Designing a minibinder against a DUF1748-domain-containing protein from Saccharomycetales

Target sequence: MTLLGKTVHITADLILVATCLAGIRRNTGLTPNLRYVKNDSIRDYTARYLKFGESCYDYSVAKIGASKYFSRK

Starting binder sequence: DEEEELAEILIKVLGSILKGEPLSENEYLAYVNRLKRLGVPGAEEAEEDIRELARKDPDSIETAAIIIIILILAKAASS

The two are predicted to dock like this:
Amino acid sequence: MTLLGKTVHITADLILVATCLAGIRRNTGLTPNLRYVKNDSIRDYTARYLKFGESCYDYSVAKIGASKYFSRK
Amino acid sequence: DEEEELAEILIKVLGSILKGEPLSENEYLAYVNRLKRLGVPGAEEAEEDIRELARKDPDSIETAAIIIIILILAKAASS
């Protein structure tokens, strides 16, 4: 597996998980409780990752909404 | 080589988001120009989208990172 192949795989997995967590938050209100993360750096990384997931979610909805293969219910 | 350059761009762009070290419009456009030189499909449209994003909604400039990441992922999948 090439460097690009490994990097692409890891990035795709990160995006998938982040977008899924954003969808869970928007539909149920459930999101990781960051007060139990004691390390400040890890907490900051996690918060930015979750925010990135919200942005990926919004971008995905915008692109899917422009597609003829999807409809609103 | 081409694969190493694409991987470098992907790592740098994703890393800037996660580290909280935001890139400017010009830095994102520099990455897009590298993608154009590498022949990545959609890079020209991405340049226009990033310029419009920076004008209309500069607080959402990190969407440029998402665009760049998706271009690289699509290029890798088509190879």

All structures and binding outcomes here were predicted by computation, and none was measured.

Mutant 1. A7V was predicted to behave as a binder equivalent to the parent sequence, at this point the starting design. In the binder's first helix, A7 lay against target L3 and L4, and the larger valine also reached target T7. Binder K19 settled against target Y45, but binder L10 lost target V8 and binder I11 lost target T7. The extra bulk seemed to redistribute contact with no net benefit, and the swap was not kept.

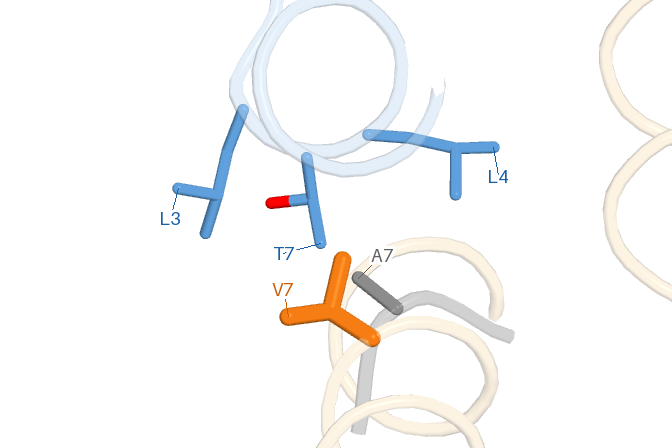
A7V beside target L3, L4 and T7, with the old side chain in gray, the new one in orange and target residues in blue. These views use one predicted model apiece and draw its polar contacts as dashes; the description keeps to bonds found in a majority of the models.

Mutant 2. Compared with the parent sequence, I11K/I67L ranked lower for predicted binding. Binder I11, in helix 1, had touched target T7, and I67, in helix 4, had rested on target Y59. The mutant could not be placed reliably on the target, so its contacts were unknown. Putting a charge at a nonpolar contact may have been costly, but the two swaps could not be judged separately. Both were dropped.

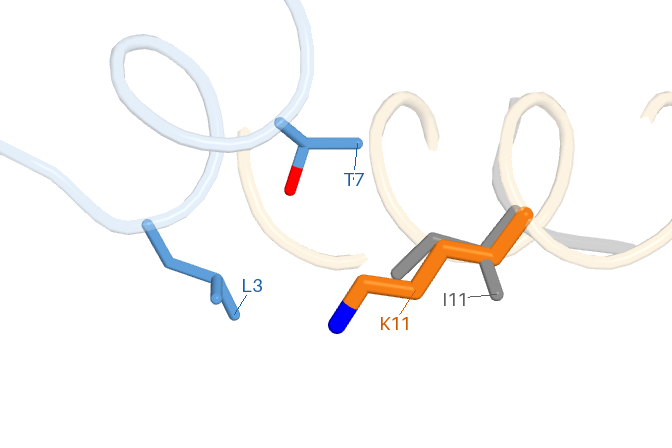
I11K with target L3 and T7.

Mutant 3. Adding L6K/A7V to the parent sequence loosened its predicted grip, and the pair was discarded. Both binder positions had faced the start of the target's helix, L6 meeting L4 and A7 meeting L3 and L4. No dependable model of the new complex emerged. Since A7V alone had been neutral, suspicion fell on the lysine, whose charged tip would be a poor partner for a leucine.

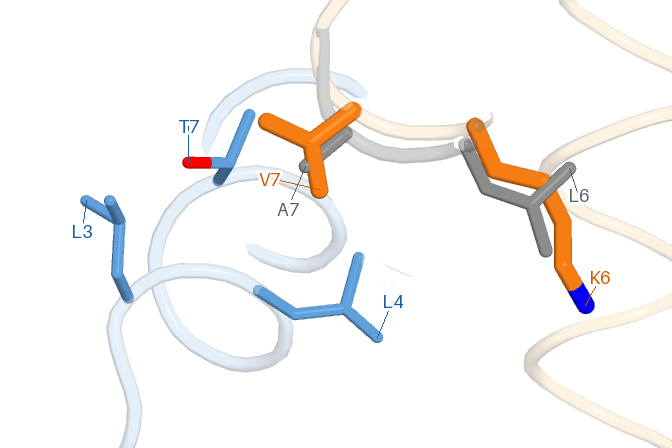
A7V and L6K near target L3, L4 and T7.

Mutant 4. L18F/I69V was expected to bind more weakly than the parent sequence and was not kept. Binder L18, late in helix 1, had nestled against target Y45 and Y49 and made a backbone hydrogen bond with target R48. Binder I69, in helix 4, had only grazed target T11, I15 and F52. The mutant's placement was uncertain. A rigid ring may have fitted poorly beside the tyrosines, although shortening residue 69 could also have mattered.

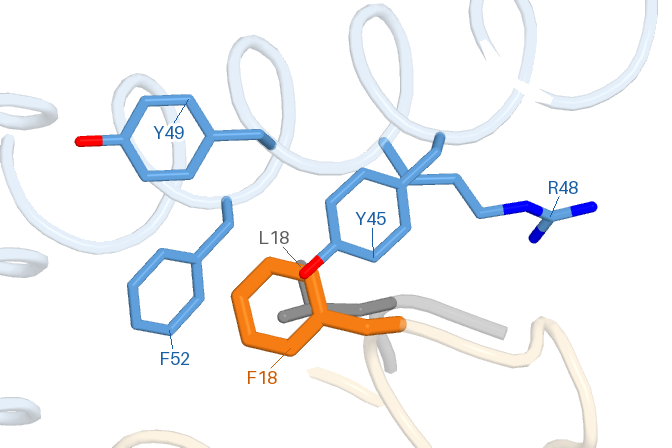
L18F among target Y45, R48, Y49 and F52.

Mutant 5. The predicted outcome for L10M/L18V was a large loss against the parent sequence, which stayed in place. Binder L10 had covered target T7, V8 and T11, while L18 had met the two tyrosines. No trustworthy bound arrangement was found. Both replacements were hydrophobic, which suggested that shape mattered too: methionine is more flexible than leucine, and valine has less reach.

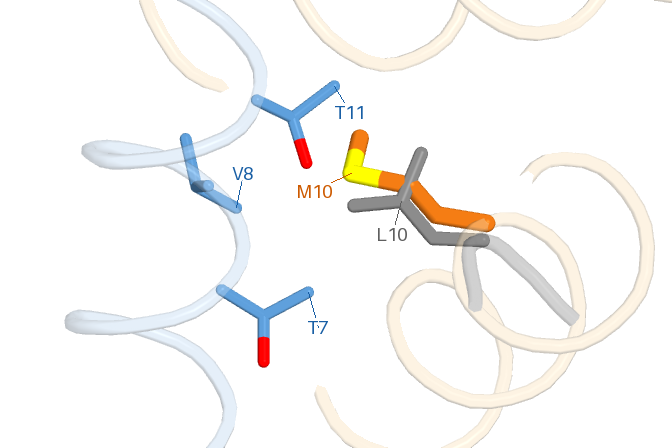
L10M with target T7, V8 and T11.

Mutant 6. The modelled interface of D1S/L6M/A7V/K19F was likely better than that of the parent sequence. Binder residue 1 made no lasting target contact before or after. M6 kept the contact with target L4, and V7 again added target T7 to L3 and L4. Where K19 had only brushed target Y45 and R48, F19 lay against Y45, a plausible pairing of aromatic side chains. The backbone hydrogen bond with target R48 passed from binder L18 to G20, and L18 gained target F52. As with A7V alone, binder L10 lost target V8 and I11 lost target T7. No single swap could be credited, and all four entered the new parent sequence.

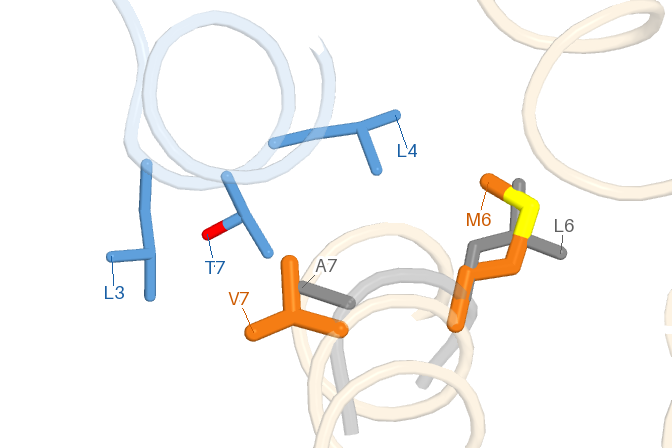
A7V and L6M beside target L3, L4 and T7.

Mutant 7. L14M behaved as a compromised binder in the predictions and was set aside. In the parent sequence, binder L14, in helix 1, touched target F52. Methionine kept that contact and extended to target T11, but binder L18 lost its hold on F52. That loss may have contributed, as may the cost of ordering a flexible side chain that offered the threonine hydroxyl no good partner.

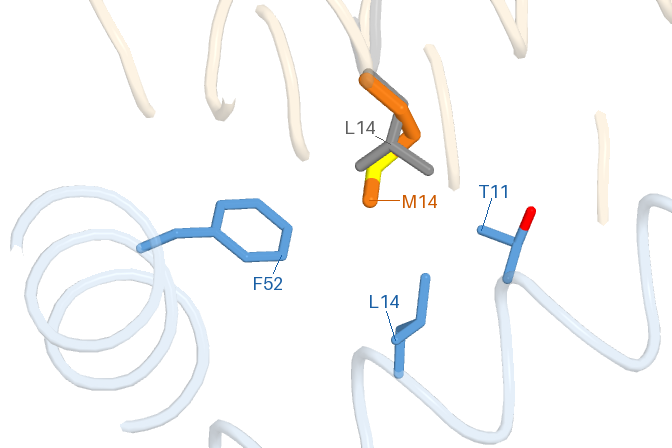
Binder swap L14M with target T11, L14 and F52.

Mutant 8. Set against the parent sequence, E3K/V7H/L18M/I66M ranked far lower for predicted binding and was rejected. The swaps were spread across the interface. Binder E3 had touched target L4, V7 had met L3, L4 and T7, and L18 had met Y49 and F52. In helix 4, I66 had spanned target S55, C56 and Y59. The prediction settled on no convincing complex, so the damage could not be traced. A bulky, polar histidine facing two leucines was one plausible cause.

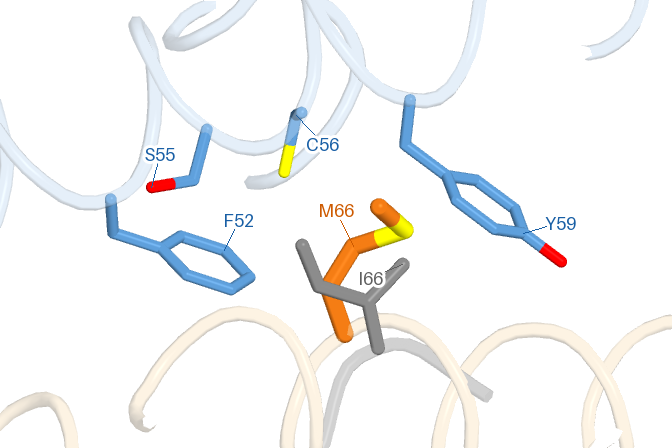
I66M with target F52, S55, C56 and Y59.

Mutant 9. Introducing L14Q into the parent sequence greatly tightened its predicted grip. Binder residue 14 gave up target F52 and instead lay against target T11 and hydrogen-bonded to it. Other contacts disappeared: binder L10 with target T11, L18 with F52, and A76 with L4. The comparison with methionine was instructive, because both side chains reached T11 and both mutants lost the contact between L18 and F52. Only glutamine formed the hydrogen bond, so satisfying the threonine with an amide was the likeliest source of the gain. L14Q was carried forward.

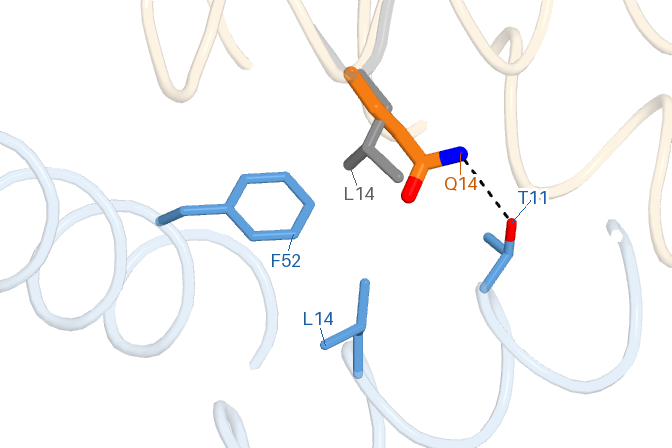
Binder swap L14Q with target T11, L14 and F52.

Mutant 10. M6E/F19W/G20S/L73D was expected to bind far more weakly than the parent sequence and was abandoned. Binder M6 had touched target L4, F19 had touched Y45, and the loop residue G20 had made the backbone hydrogen bond with R48. In helix 4, L73 had covered target V8 and T11. The new contacts could not be modelled with confidence. Two carboxylates at largely nonpolar contacts were probably expensive to strip of water, though the larger ring or the loss of glycine's flexibility might also have hurt.

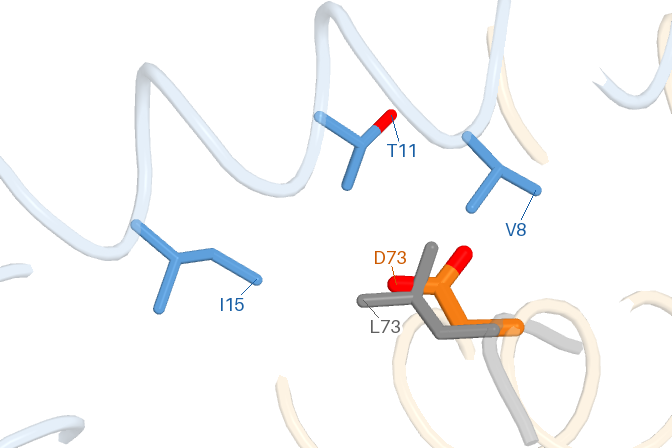
L73D facing target V8, T11 and I15.

Mutant 11. For L18I/I70G, the computed result was a gain over the parent sequence. Binder L18 had by then been touching only target Y49, whereas isoleucine engaged both Y45 and Y49. Binder I70, in helix 4, had made only glancing contact with target Y59, and glycine made no steady contact. A better fit against the tyrosines was a reasonable explanation, but removing bulk at position 70 could also have helped, even though glycine usually destabilizes helices. Both swaps joined the parent sequence.

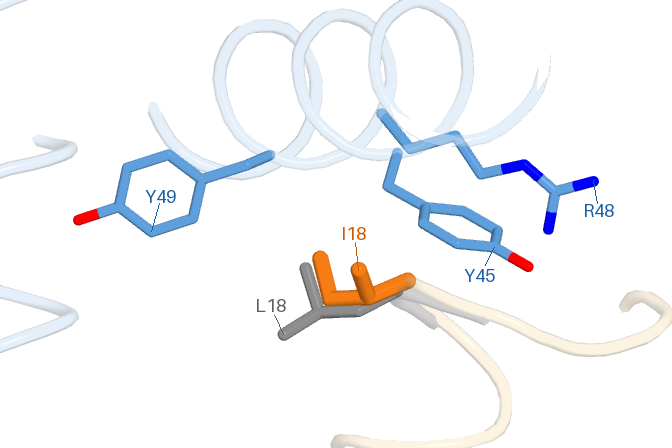
L18I with target Y45, R48 and Y49.

Mutant 12. I67L gave a modelled interface that was likely far worse than that of the parent sequence, and it was not adopted. Binder residue 67 rested on target Y59 as either isoleucine or leucine, and no other contact changed. The contacts did not explain so large an effect from moving one side-chain branch.

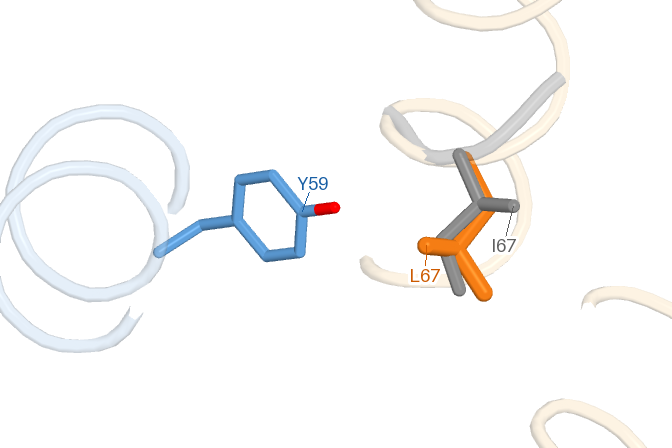
I67L beside target Y59.

Mutant 13. E62N/I67L behaved as a severely compromised binder in the predictions, so the parent sequence was retained. Binder E62, in helix 4, had skimmed target K51 and S55, and asparagine held no contact. L67 still met target Y59, but the binder shifted on the target. Binder E3 gained hydrogen bonds to the backbone of target L3 and L4, and I11 regained target T7, while I18 lost Y45 and I66 lost S55 and C56. The new hydrogen bonds evidently did not rescue the mutant. Because I67L alone had also done very poorly, E62N could not be assigned the blame.

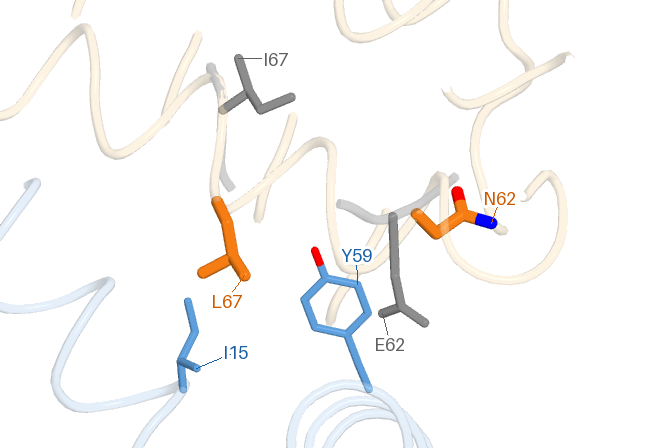
E62N and I67L with target I15 and Y59, the old binder overlaid on the new pose.

Mutant 14. Relative to the parent sequence, I17F ranked far lower for predicted binding and was discarded. Binder I17, in helix 1, had lain against target F52. Phenylalanine kept F52, added target K51 and made a backbone hydrogen bond with target R48, and binder I69 also gained F52. However, binder I18 lost target Y45 and T63 lost target Y59. The larger ring seemed to win local contacts at the expense of the fit against both tyrosines.

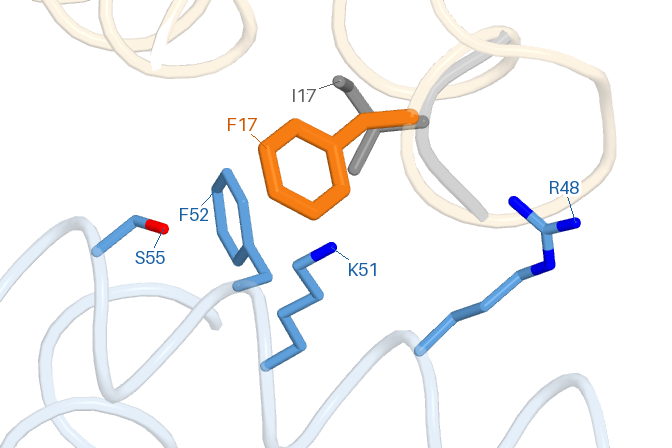
I17F among target R48, K51, F52 and S55.

Mutant 15. Building M6K/L10Y/E62D/I66Q into the parent sequence greatly loosened its predicted grip, and none of the swaps was kept. Binder K6 still touched target L4, and Y10 spread over target L4, T7, V8 and T11, where leucine had met only T7. D62 lost the faint contacts with target K51 and S55, and Q66 kept none of isoleucine's contacts with F52, S55, C56 and Y59. The binder shifted, again bringing E3 into hydrogen bonds with the backbone of target L3 and L4, and I11 onto T7. Binder Q14 lost its hydrogen bond to target T11, I18 lost Y45, and T63 lost Y59. Losing the hydrophobic anchor at 66 and the bond from Q14 plausibly outweighed the gains, though no swap was isolated.

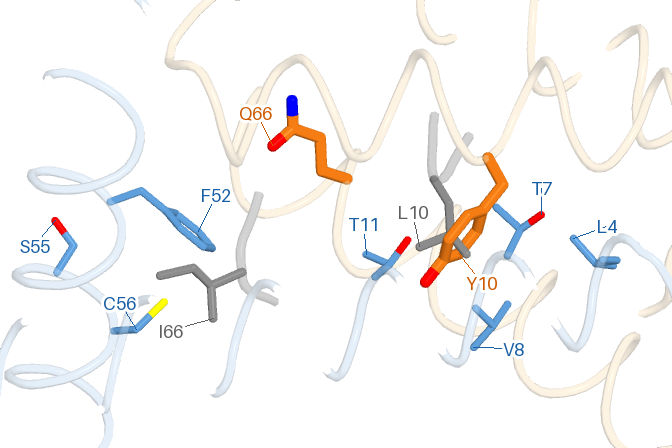
L10Y and I66Q with target L4, T7, V8, T11, F52, S55 and C56.

Mutant 16. S60K/I67L was expected to bind about as well as the parent sequence, which was left unchanged. Binder residue 60, in a loop, had no stable target contact as serine or lysine, and L67 again rested on target Y59. The lysine apparently offset the large penalty seen with I67L alone, but the contacts did not show how. Leucine at 67 was therefore risky rather than always harmful.

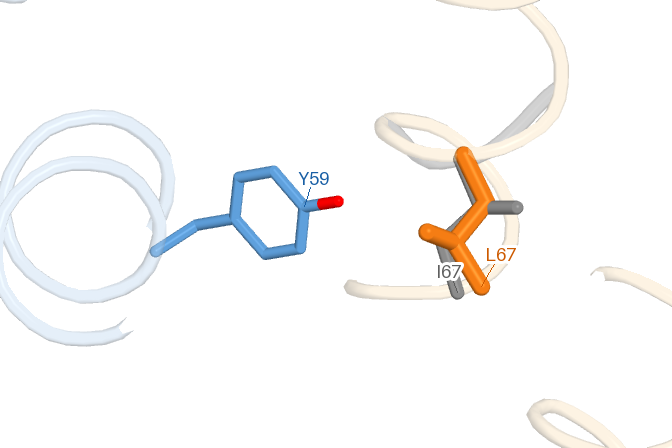
I67L next to target Y59.

The best design overall was mutant 11, which carried D1S/L6M/A7V/L14Q/L18I/K19F/I70G. It was predicted to bind far better than the starting design, and its interface was modelled with confidence.

Final binder sequence: SEEEEMVEILIKVQGSIIFGEPLSENEYLAYVNRLKRLGVPGAEEAEEDIRELARKDPDSIETAAIIIIGLILAKAASS

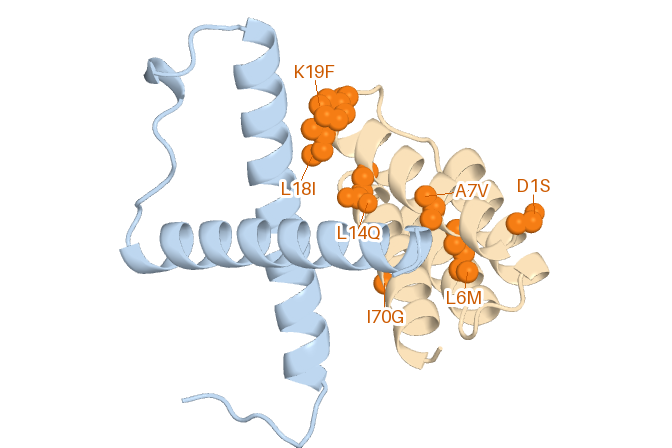
The whole final complex, with the target in pale blue, the binder in pale orange and side chains that differ from the start as orange spheres.

For this target, the predictions favored a mostly hydrophobic face on binder helices 1 and 4 with one well-placed polar side chain. That side chain was glutamine at binder position 14, hydrogen-bonded to target T11, and it gave the clearest single gain, outperforming leucine and methionine. Around it, modest nonpolar residues at binder positions 6, 7, 10, 73 and 76 covered target L3, L4, T7, V8 and T11, with binder E3 also touching L4.

The target's aromatic residues carried the rest of the interface. The favored design placed I17 against target F52, I18 against Y45 and Y49, and F19 against Y45, while the backbone of G20 bonded to target R48. Binder I66 spanned target F52, S55, C56 and Y59, with T63 and I67 also meeting Y59. Position 70 needed no side chain in this setting.

The predictions disfavored phenylalanine at 17 and, unless accompanied by S60K, leucine at 67. They also disfavored mutants with charges at 6, 11 or 73, or with replacements for L10 or I66, although those swaps were only tested in combination. Extra contacts were not enough when they came at the cost of the hydrogen bond to target T11 or the fit against Y45 and Y59.